# Designing a nanobody against a Burkholderiaceae bacteriophage protein

Target, a bacteriophage protein from Burkholderiaceae: MKAIVEQDLKEAAIAGTIKDFIIEEVEGGFILLTIFARSNVEHVLYTQRKRARTWVNVNSLLEFIVQYKPELPEVRVRLIRRSNN

Starting nanobody, numbered sequentially along its chain: QVQLQESGGGLVQPGGSLRLSCAASGSDVTIKAGGWYRQVPGKERELVATIGSDGKTMFADSARGRFTISRGNAKNTVYLQMNNLKPEDTAVYYCWSAIRGSLFYLTWGQGTQVTVSS

Backbone model:
């Protein structure tokens, strides 16, 4: 996975080059993956402190996403598989 | 289903101003994010302005410095103030809004024509 920051999302939204988003469950919440036009590479949204930005509330993450690509018809969610070992 | 009611478009001379409005229907709804795209015939829609749930804004280069975007105090309406309009601003303007009510709605308006001509 490659890392991006919110400025990269802003620039891509203005240019119309965001292809898709994926919401991925991690320990402690959810992170955002972005896929840009003409690629399948997943980019993790990071904070300026070089950590994946994490949301506890998925509704807040959805509100965040729609400002960057409001025409998106759906968003995939990847859930953590929990082990019963 | 929540609908958006658009208003404020029309014909204006170069250098003029227009204020577009985008109002969510229904009671007990809050616009969490919203914005405008515009479309010239034969071209794809392009972003004009966005306002996010935290109040941060984003503008296309062509709009920066001339346009402002805001939410009304009741948070059920978004406004696009367009100043110093130019002929190249002529387009159909489509508002969109992400709305929190009983459900979360992502909705587009039907579009309003803005024409900037002598």
């Amino acid at each position: 996975m490659k890392a991006i920051v919110e400025q990269d999302l802003k620039e891509a939204a203005i240019a119309g080059t965001i292809k898709d988003f994926i919401i991925e469950e991690v320990e402690g919440g959810f992170i955002l993956l972005t896929i840009f036009a003409r690629s399948n590479v997943e980019h993790v949204l990071y904070t300026q402190r070089k950590r994946a930005r994490t949301w506890v509330n998925v509704n807040s993450l959805l509100e965040f996403i729609v400002q960057y690509k409001p025409e998106l018809p759906e968003v995939r969610v990847r859930l953590i598989r929990r082990s019963n070992n | 289903q929540v609908q958006l009611q658009e208003s404020g478009g029309g014909l204006v001379q170069p250098g003029g101003s227009l204020r577009l409005s985008c109002a969510a229907s229904g009671s007990d709804v809050t616009i969490k994010a919203g914005g405008w795209y515009r479309q010239v015939p034969g071209k794809e829609r392009e972003l004009v302005a966005t306002i996010g749930s935290d109040g941060k804004t984003m503008f296309a280069d062509s709009a920066r410095g001339r346009f402002t975007i805001s939410r009304g105090n009741a948070k059920n309406t978004v406004y696009l103030q367009m100043n110093n309009l130019k002929p190249e601003d002529t387009a159909v303007y489509y508002c969109w809004s992400a709305i929190r009510g009983s459900l979360f709605y992502l909705t587009w308006g039907q579009g309003t024509q803005v024409t900037v001509s002598s």

All structures and outcomes are computed rather than measured, with a model's score of the interface standing in for binding.

## Mutant 1

Q: What happens when the binder changes Phe59 to Gln, Arg100 to Glu and Leu106 to Phe?

A: The mutant is far inferior to the starting baseline by the score, and cannot be placed reliably on the target. In the baseline, CDR3's Arg100 forms a salt bridge with target Glu63, so a glutamate could bring repulsion. The substitutions at binder positions 59 and 106, near target Ile14 and Pro70, may also contribute.

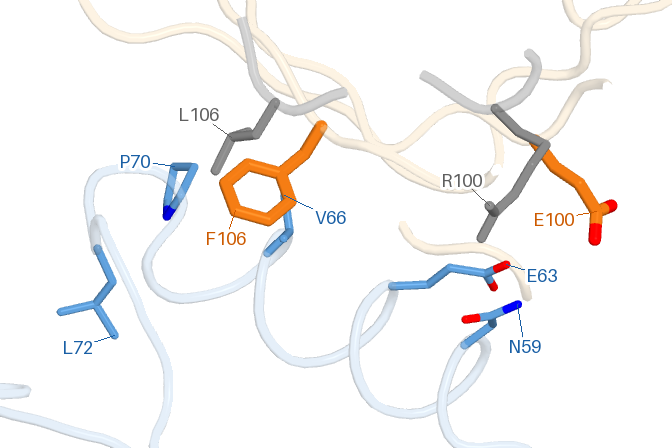
Leu106 to Phe and Arg100 to Glu, with old side chains gray, new ones orange and target residues, including Glu63 and Pro70, blue. These views use one predicted model apiece and draw its polar contacts as dashes; the text counts only contacts that most of the models share.

## Mutant 2

Q: How does the binder fare with Phe59 to Leu and Phe104 to Ile?

A: By the score it is far inferior, and its position becomes uncertain. Isoleucine may fail to replace the broad ring that binder Phe104 rests against target Glu63. Binder Phe59 only grazes target Ile14, making it the less likely cause.

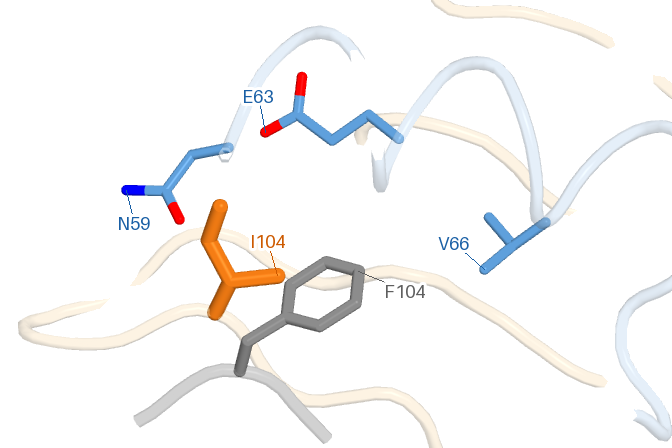
Phe104 to Ile, near target Asn59, Glu63 and Val66.

## Mutant 3

Q: What do Ser53 to Thr and Met58 to Leu do in the binder's CDR2?

A: They leave the score essentially unchanged, and neither is kept. Leu58 retains methionine's contacts with target Lys10, Ile14 and Tyr68, though not Ala13. Binder Thr53, like the serine, only brushes target Glu63.

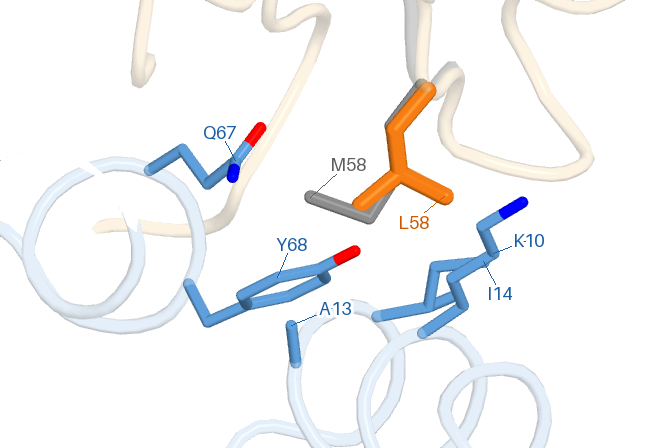
Met58 to Leu, among target Lys10, Ala13, Ile14 and Tyr68.

## Mutant 4

Q: What about binder Met58 to Ile alone?

A: This mutant is superior by the score and becomes the baseline. Ile58 trades contact with target Ala13 for Gln67, keeping Lys10, Ile14 and Tyr68. Binder Thr50 gains a hydrogen bond to target Gln67, while binder Lys56 gains a backbone hydrogen bond to it and a salt bridge with target Glu6. The stiffer, branched side chain may seat CDR2 more snugly.

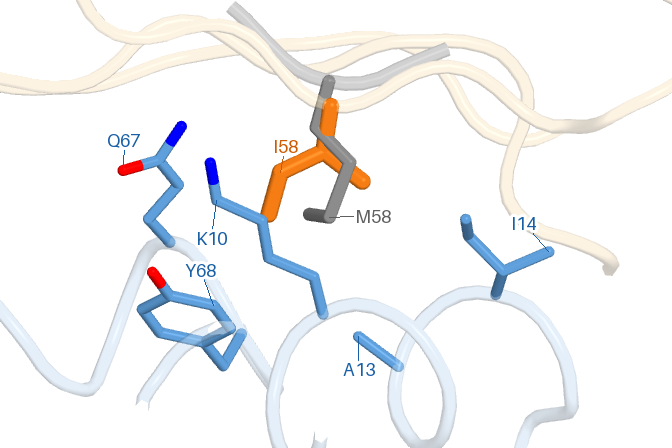
Met58 to Ile, among target Lys10, Ile14, Gln67 and Tyr68.

## Mutant 5

Q: What follows from Lys32 to Arg in CDR1, with Ala98 to Leu and Tyr105 to Thr in CDR3?

A: The result is superior by the score, and all three join the baseline. Arg32 adds a salt bridge to its packing against target Glu63. Leu98 reaches target Glu63 and Val66, probably filling space that alanine leaves empty. Binder Ser53 gains a hydrogen bond to Glu63 as binder Arg100 loses its salt bridge. Position 105 has no lasting contact before or after, but no substitution can be credited separately.

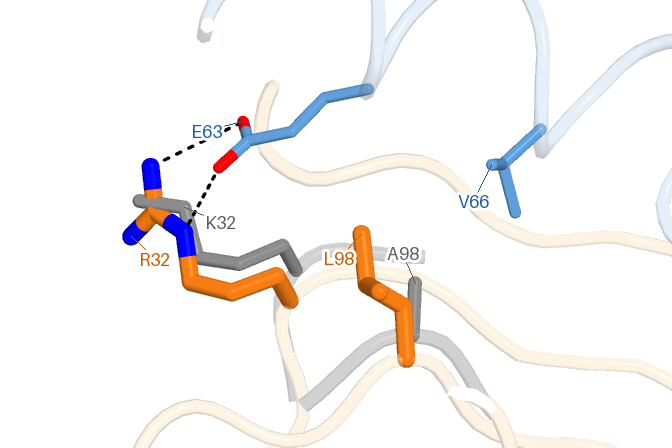
Lys32 to Arg and Ala98 to Leu, beside target Glu63 and Val66.

## Mutant 6

Q: How do Ala33 to Val in CDR1 and Phe104 to Tyr in CDR3 affect the binder?

A: Together they are superior by the score, and both are carried forward. Val33 meets target Glu63 and Gln67, where alanine makes no steady contact. Binder Phe104 only skims Glu63 by this stage, whereas tyrosine, with its added hydroxyl, packs and hydrogen bonds there. These gains seem to outweigh binder Trp96 losing touch with target Gln67.

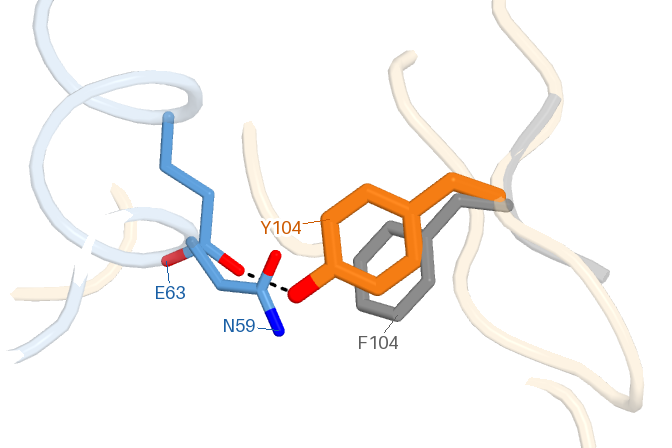
Phe104 to Tyr, beside target Asn59 and Glu63.

## Mutant 7

Q: What comes of binder Thr50 to Ser, Leu98 to Arg and Leu106 to Tyr?

A: The score rates this mutant far inferior. Ser50 keeps the hydrogen bond to target Gln67 but loses the packing. Arg98 keeps leucine's partners, though its charge may be unwelcome beside target Val66. Tyr106 gains packing and a backbone hydrogen bond at target Pro70, yet binder Tyr104 leaves target Glu63 and binder Ile58 leaves target Ile14.

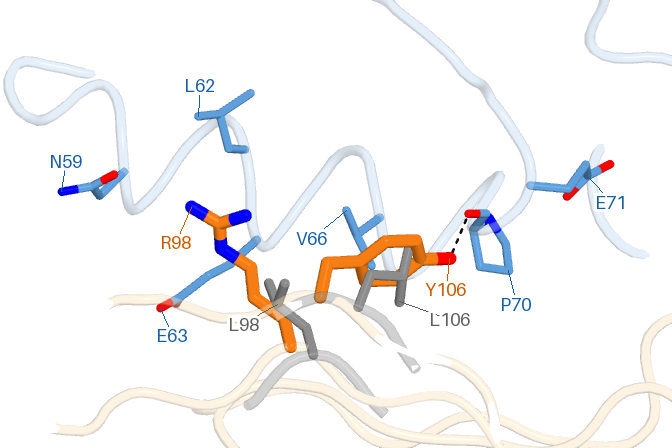
Leu98 to Arg and Leu106 to Tyr, near target Glu63, Val66 and Pro70.

## Mutant 8

Q: What if the binder takes Arg32 to Gly and Leu106 to Arg?

A: It is inferior by the score. Glycine gives up the salt bridge and packing with target Glu63, although binder Arg100 resumes its own bridge. Arg106 adds hydrogen bonds to the target backbone at Pro70 and Leu72. In the binder's framework, Trp108 gains a hydrogen bond to target Glu71, but Tyr37 and Leu47 lose their contacts with target Glu71 and Ala13, respectively. The new bonds apparently do not cover the losses.

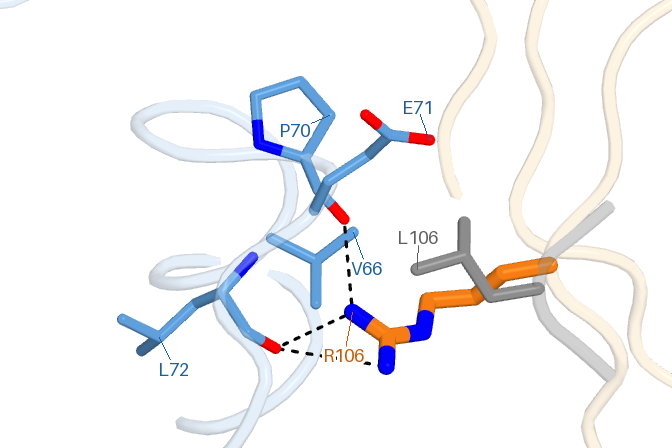
Leu106 to Arg, near target Val66, Pro70 and Leu72.

## Mutant 9

Q: Where do Gly52 to Thr and Ile58 to Met leave the binder?

A: They leave it inferior by the score. Thr52 packs against target Gln67, while Met58 exchanges target Ile14 and Gln67 for Lys10 and Ala13. Binder Ser53 and Lys56 lose their hydrogen bonds. This fits the earlier preference for isoleucine, though crowding by threonine could also matter.

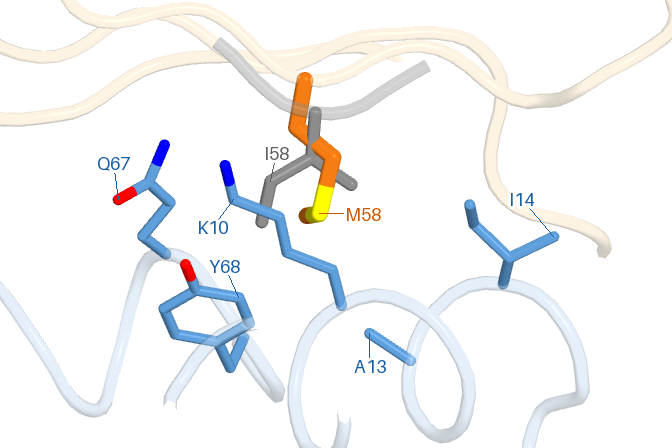
Ile58 to Met, among target Lys10, Ala13, Ile14 and Gln67.

## Mutant 10

Q: What is the effect of Asp54 to Glu in CDR2?

A: The mutant is level with the baseline by the score and is not adopted. Both side chains are acidic, and neither holds a contact with the target. A new hydrogen bond from binder Lys56 to target Tyr68 brings no evident benefit.

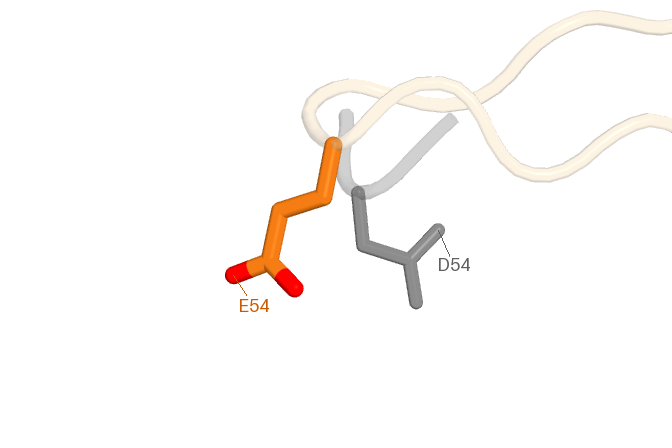
Asp54 to Glu, with no target residue close enough to draw.

## Mutant 11

Q: How does CDR2 respond to Thr50 to Tyr, Ile51 to His and Lys56 to Gln?

A: The mutant is far inferior by the score, with no dependable model of the complex. Tyrosine may be too large where Thr50 fits against target Gln67, and glutamine cannot reproduce lysine's salt bridge with target Glu6. Binder Ile51 hardly meets the target, but replacing it could disturb the loop.

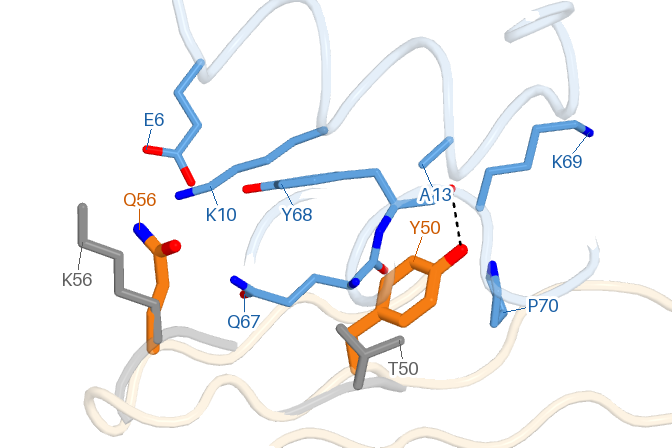
Thr50 to Tyr and Lys56 to Gln, near target Glu6, Gln67 and Tyr68.

## Mutant 12

Q: What results from binder Ile58 to Phe, Trp96 to Asn and Leu106 to Glu?

A: This combination is far inferior by the score, and its placement is unreliable. In the baseline, Trp96 covers target Val66 and Pro70, and Leu106 also meets Val66. Polar replacements probably suit this hydrophobic patch poorly, while phenylalanine may crowd isoleucine's site beside target Ile14 and Tyr68.

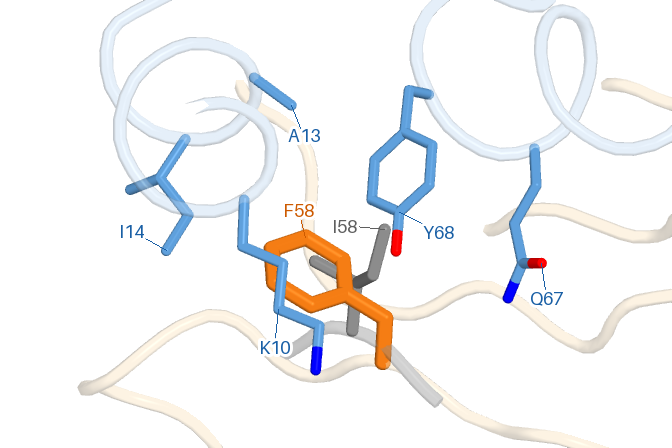
Ile58 to Phe, among target Ile14, Gln67 and Tyr68.

## Mutant 13

Q: What does binder Gly52 to Ser do by itself?

A: The score is about the same, so the baseline stands. Serine, like glycine, makes only glancing contact with target Gln67. Binder Ser53 loses its hydrogen bond to target Glu63 and binder Ile58 loses target Ile14, suggesting that neither contact is essential.

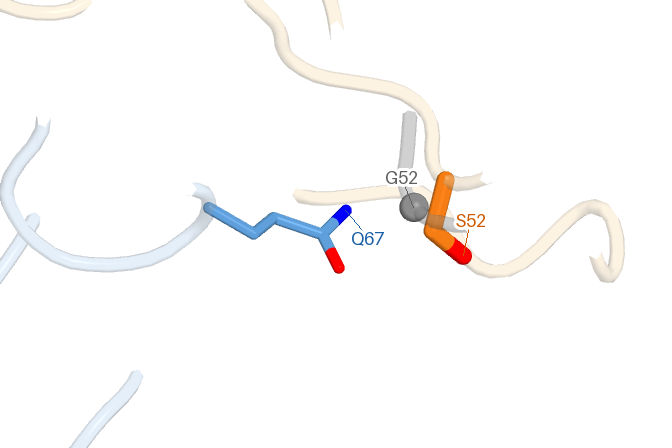
Gly52 to Ser, beside target Gln67.

## Mutant 14

Q: And binder Phe59 to Leu on its own?

A: It is comparable by the score and is not kept. Either side chain only grazes target Ile14. This points to Phe104 to Ile as the problem in mutant 2, although the baseline has since changed.

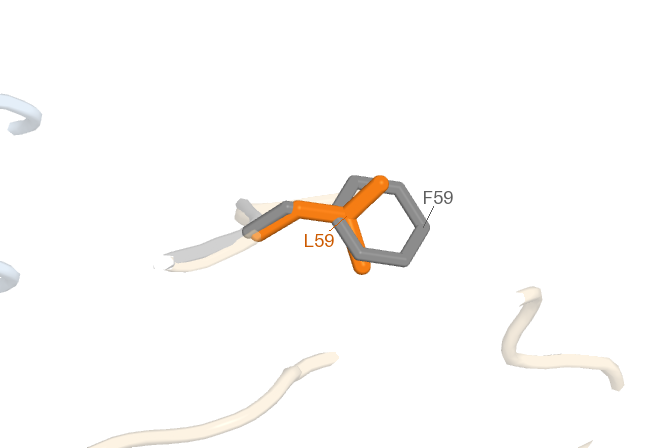
Phe59 to Leu, with no target residue near enough to show.

## Mutant 15

Q: How does the binder do with Val33 to Lys and Trp96 to Tyr?

A: It proves far inferior by the score, and no convincing arrangement emerges. Lysine could in principle pair with target Glu63, but may be too long for valine's place against Glu63 and Gln67. Tyrosine may also cover target Val66 and Pro70 less fully than tryptophan.

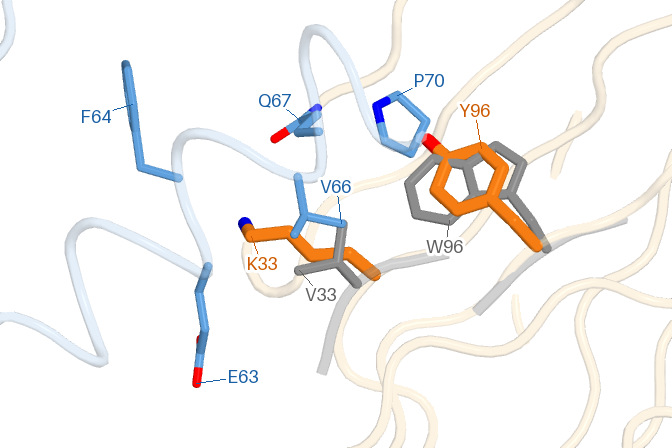
Val33 to Lys and Trp96 to Tyr, near target Glu63, Val66, Gln67 and Pro70.

## Mutant 16

Q: What happens with Thr50 to Val and Ile58 to Tyr in CDR2?

A: By the score, the pair is inferior. Valine still rests against target Gln67 but lacks the hydroxyl to hydrogen bond with it. Tyr58 spreads across target Lys10, Ala13, Ile14 and Tyr68 and bonds to the backbone of Gln67, while binder Lys56 loses its own bond to that residue. Broader packing may not repay the disturbed hydrogen bonding.

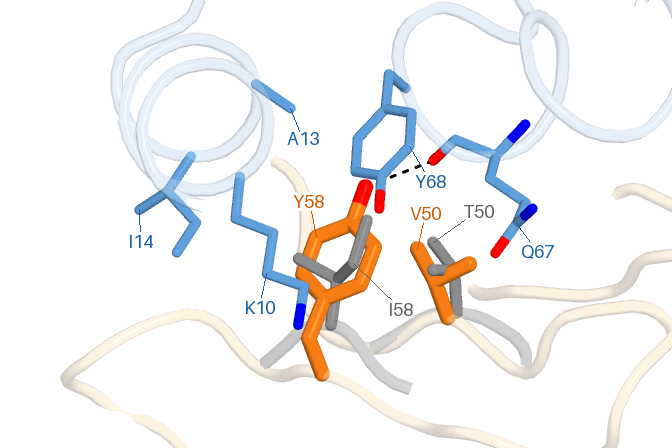
Ile58 to Tyr and Thr50 to Val, near target Ile14, Gln67 and Tyr68.

## Mutant 17

Q: What do binder Arg32 to His, Ile58 to Asp and Leu106 to Tyr produce?

A: They give a mutant that is far inferior by the score and has no trustworthy position on the target. Mostly neutral histidine is unlikely to sustain the salt bridge with target Glu63, and aspartate would put a charge against target Ile14 and Tyr68. Tyrosine's bulk near target Val66 may contribute too.

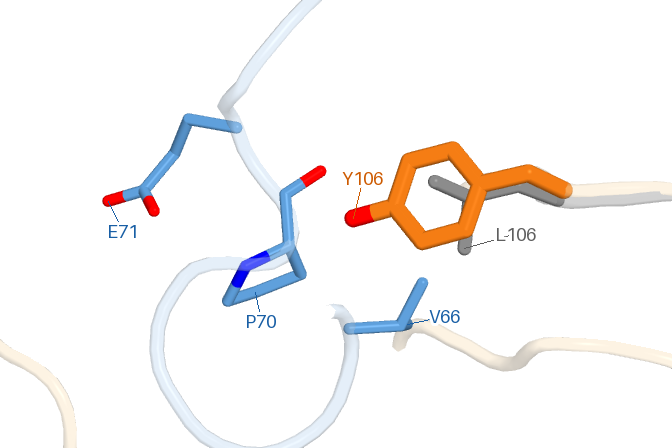
Leu106 to Tyr, overlaid on the baseline's pose near target Val66, Pro70 and Glu71.

## Mutant 18

Q: How do binder Ile58 to Phe, Trp96 to Glu and Tyr104 to Trp compare with the baseline?

A: They are far inferior by the score. Glu96 keeps target Pro70 but loses Val66, Trp104 meets target Glu63 without a hydrogen bond, and Phe58 swaps target Ile14 for Lys10 and Ala13. Binder Tyr37 also lets go of target Glu71. Lost hydrophobic cover at position 96 is one plausible cause among several.

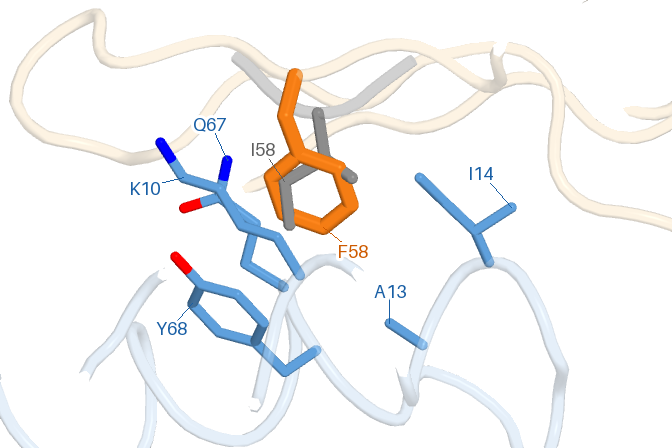
Ile58 to Phe, among target Lys10, Ala13, Gln67 and Tyr68.

## The resulting design

Mutant 6 is the best design, far superior to the start by the score, with a moderately confident predicted interface. It carries Lys32 to Arg, Ala33 to Val, Met58 to Ile, Ala98 to Leu, Phe104 to Tyr and Tyr105 to Thr.

Final sequence: QVQLQESGGGLVQPGGSLRLSCAASGSDVTIRVGGWYRQVPGKERELVATIGSDGKTIFADSARGRFTISRGNAKNTVYLQMNNLKPEDTAVYYCWSLIRGSLYTLTWGQGTQVTVSS

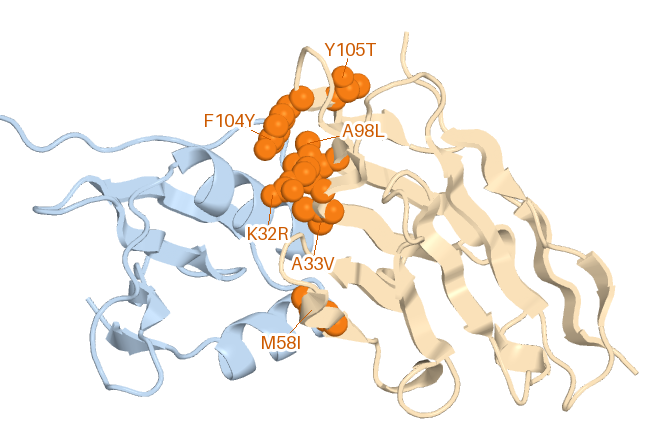
The final complex, with the target pale blue, the binder pale orange and side chains that differ from the start as orange spheres.

## What this target wants

The predictions favor surrounding the target helix bearing Glu63, Val66 and Gln67. Target Glu63 suits a positive charge and a hydrogen bond donor, supplied by binder Arg32 and Tyr104, with nonpolar Val33 and Leu98 packed alongside. These arrive in groups, so their individual worth is uncertain.

The clearest single preference is for isoleucine at binder position 58, against target Ile14, Gln67 and Tyr68. Nearby, the favored design keeps a small hydroxyl side chain, Thr50, for target Gln67 and a positive one, Lys56, for target Glu6. Hydrophobic binder Trp96 and Leu106 cover target Val66, while the framework aromatics Tyr37 and Trp108 meet target Pro70 and Glu71.

The predictions disfavor combinations that put charge at binder packing positions 33, 58, 96, 98 or 106, or that replace Arg32, Thr50 or Trp96. They favor preserving this close fit over adding hydrogen bonds at its expense.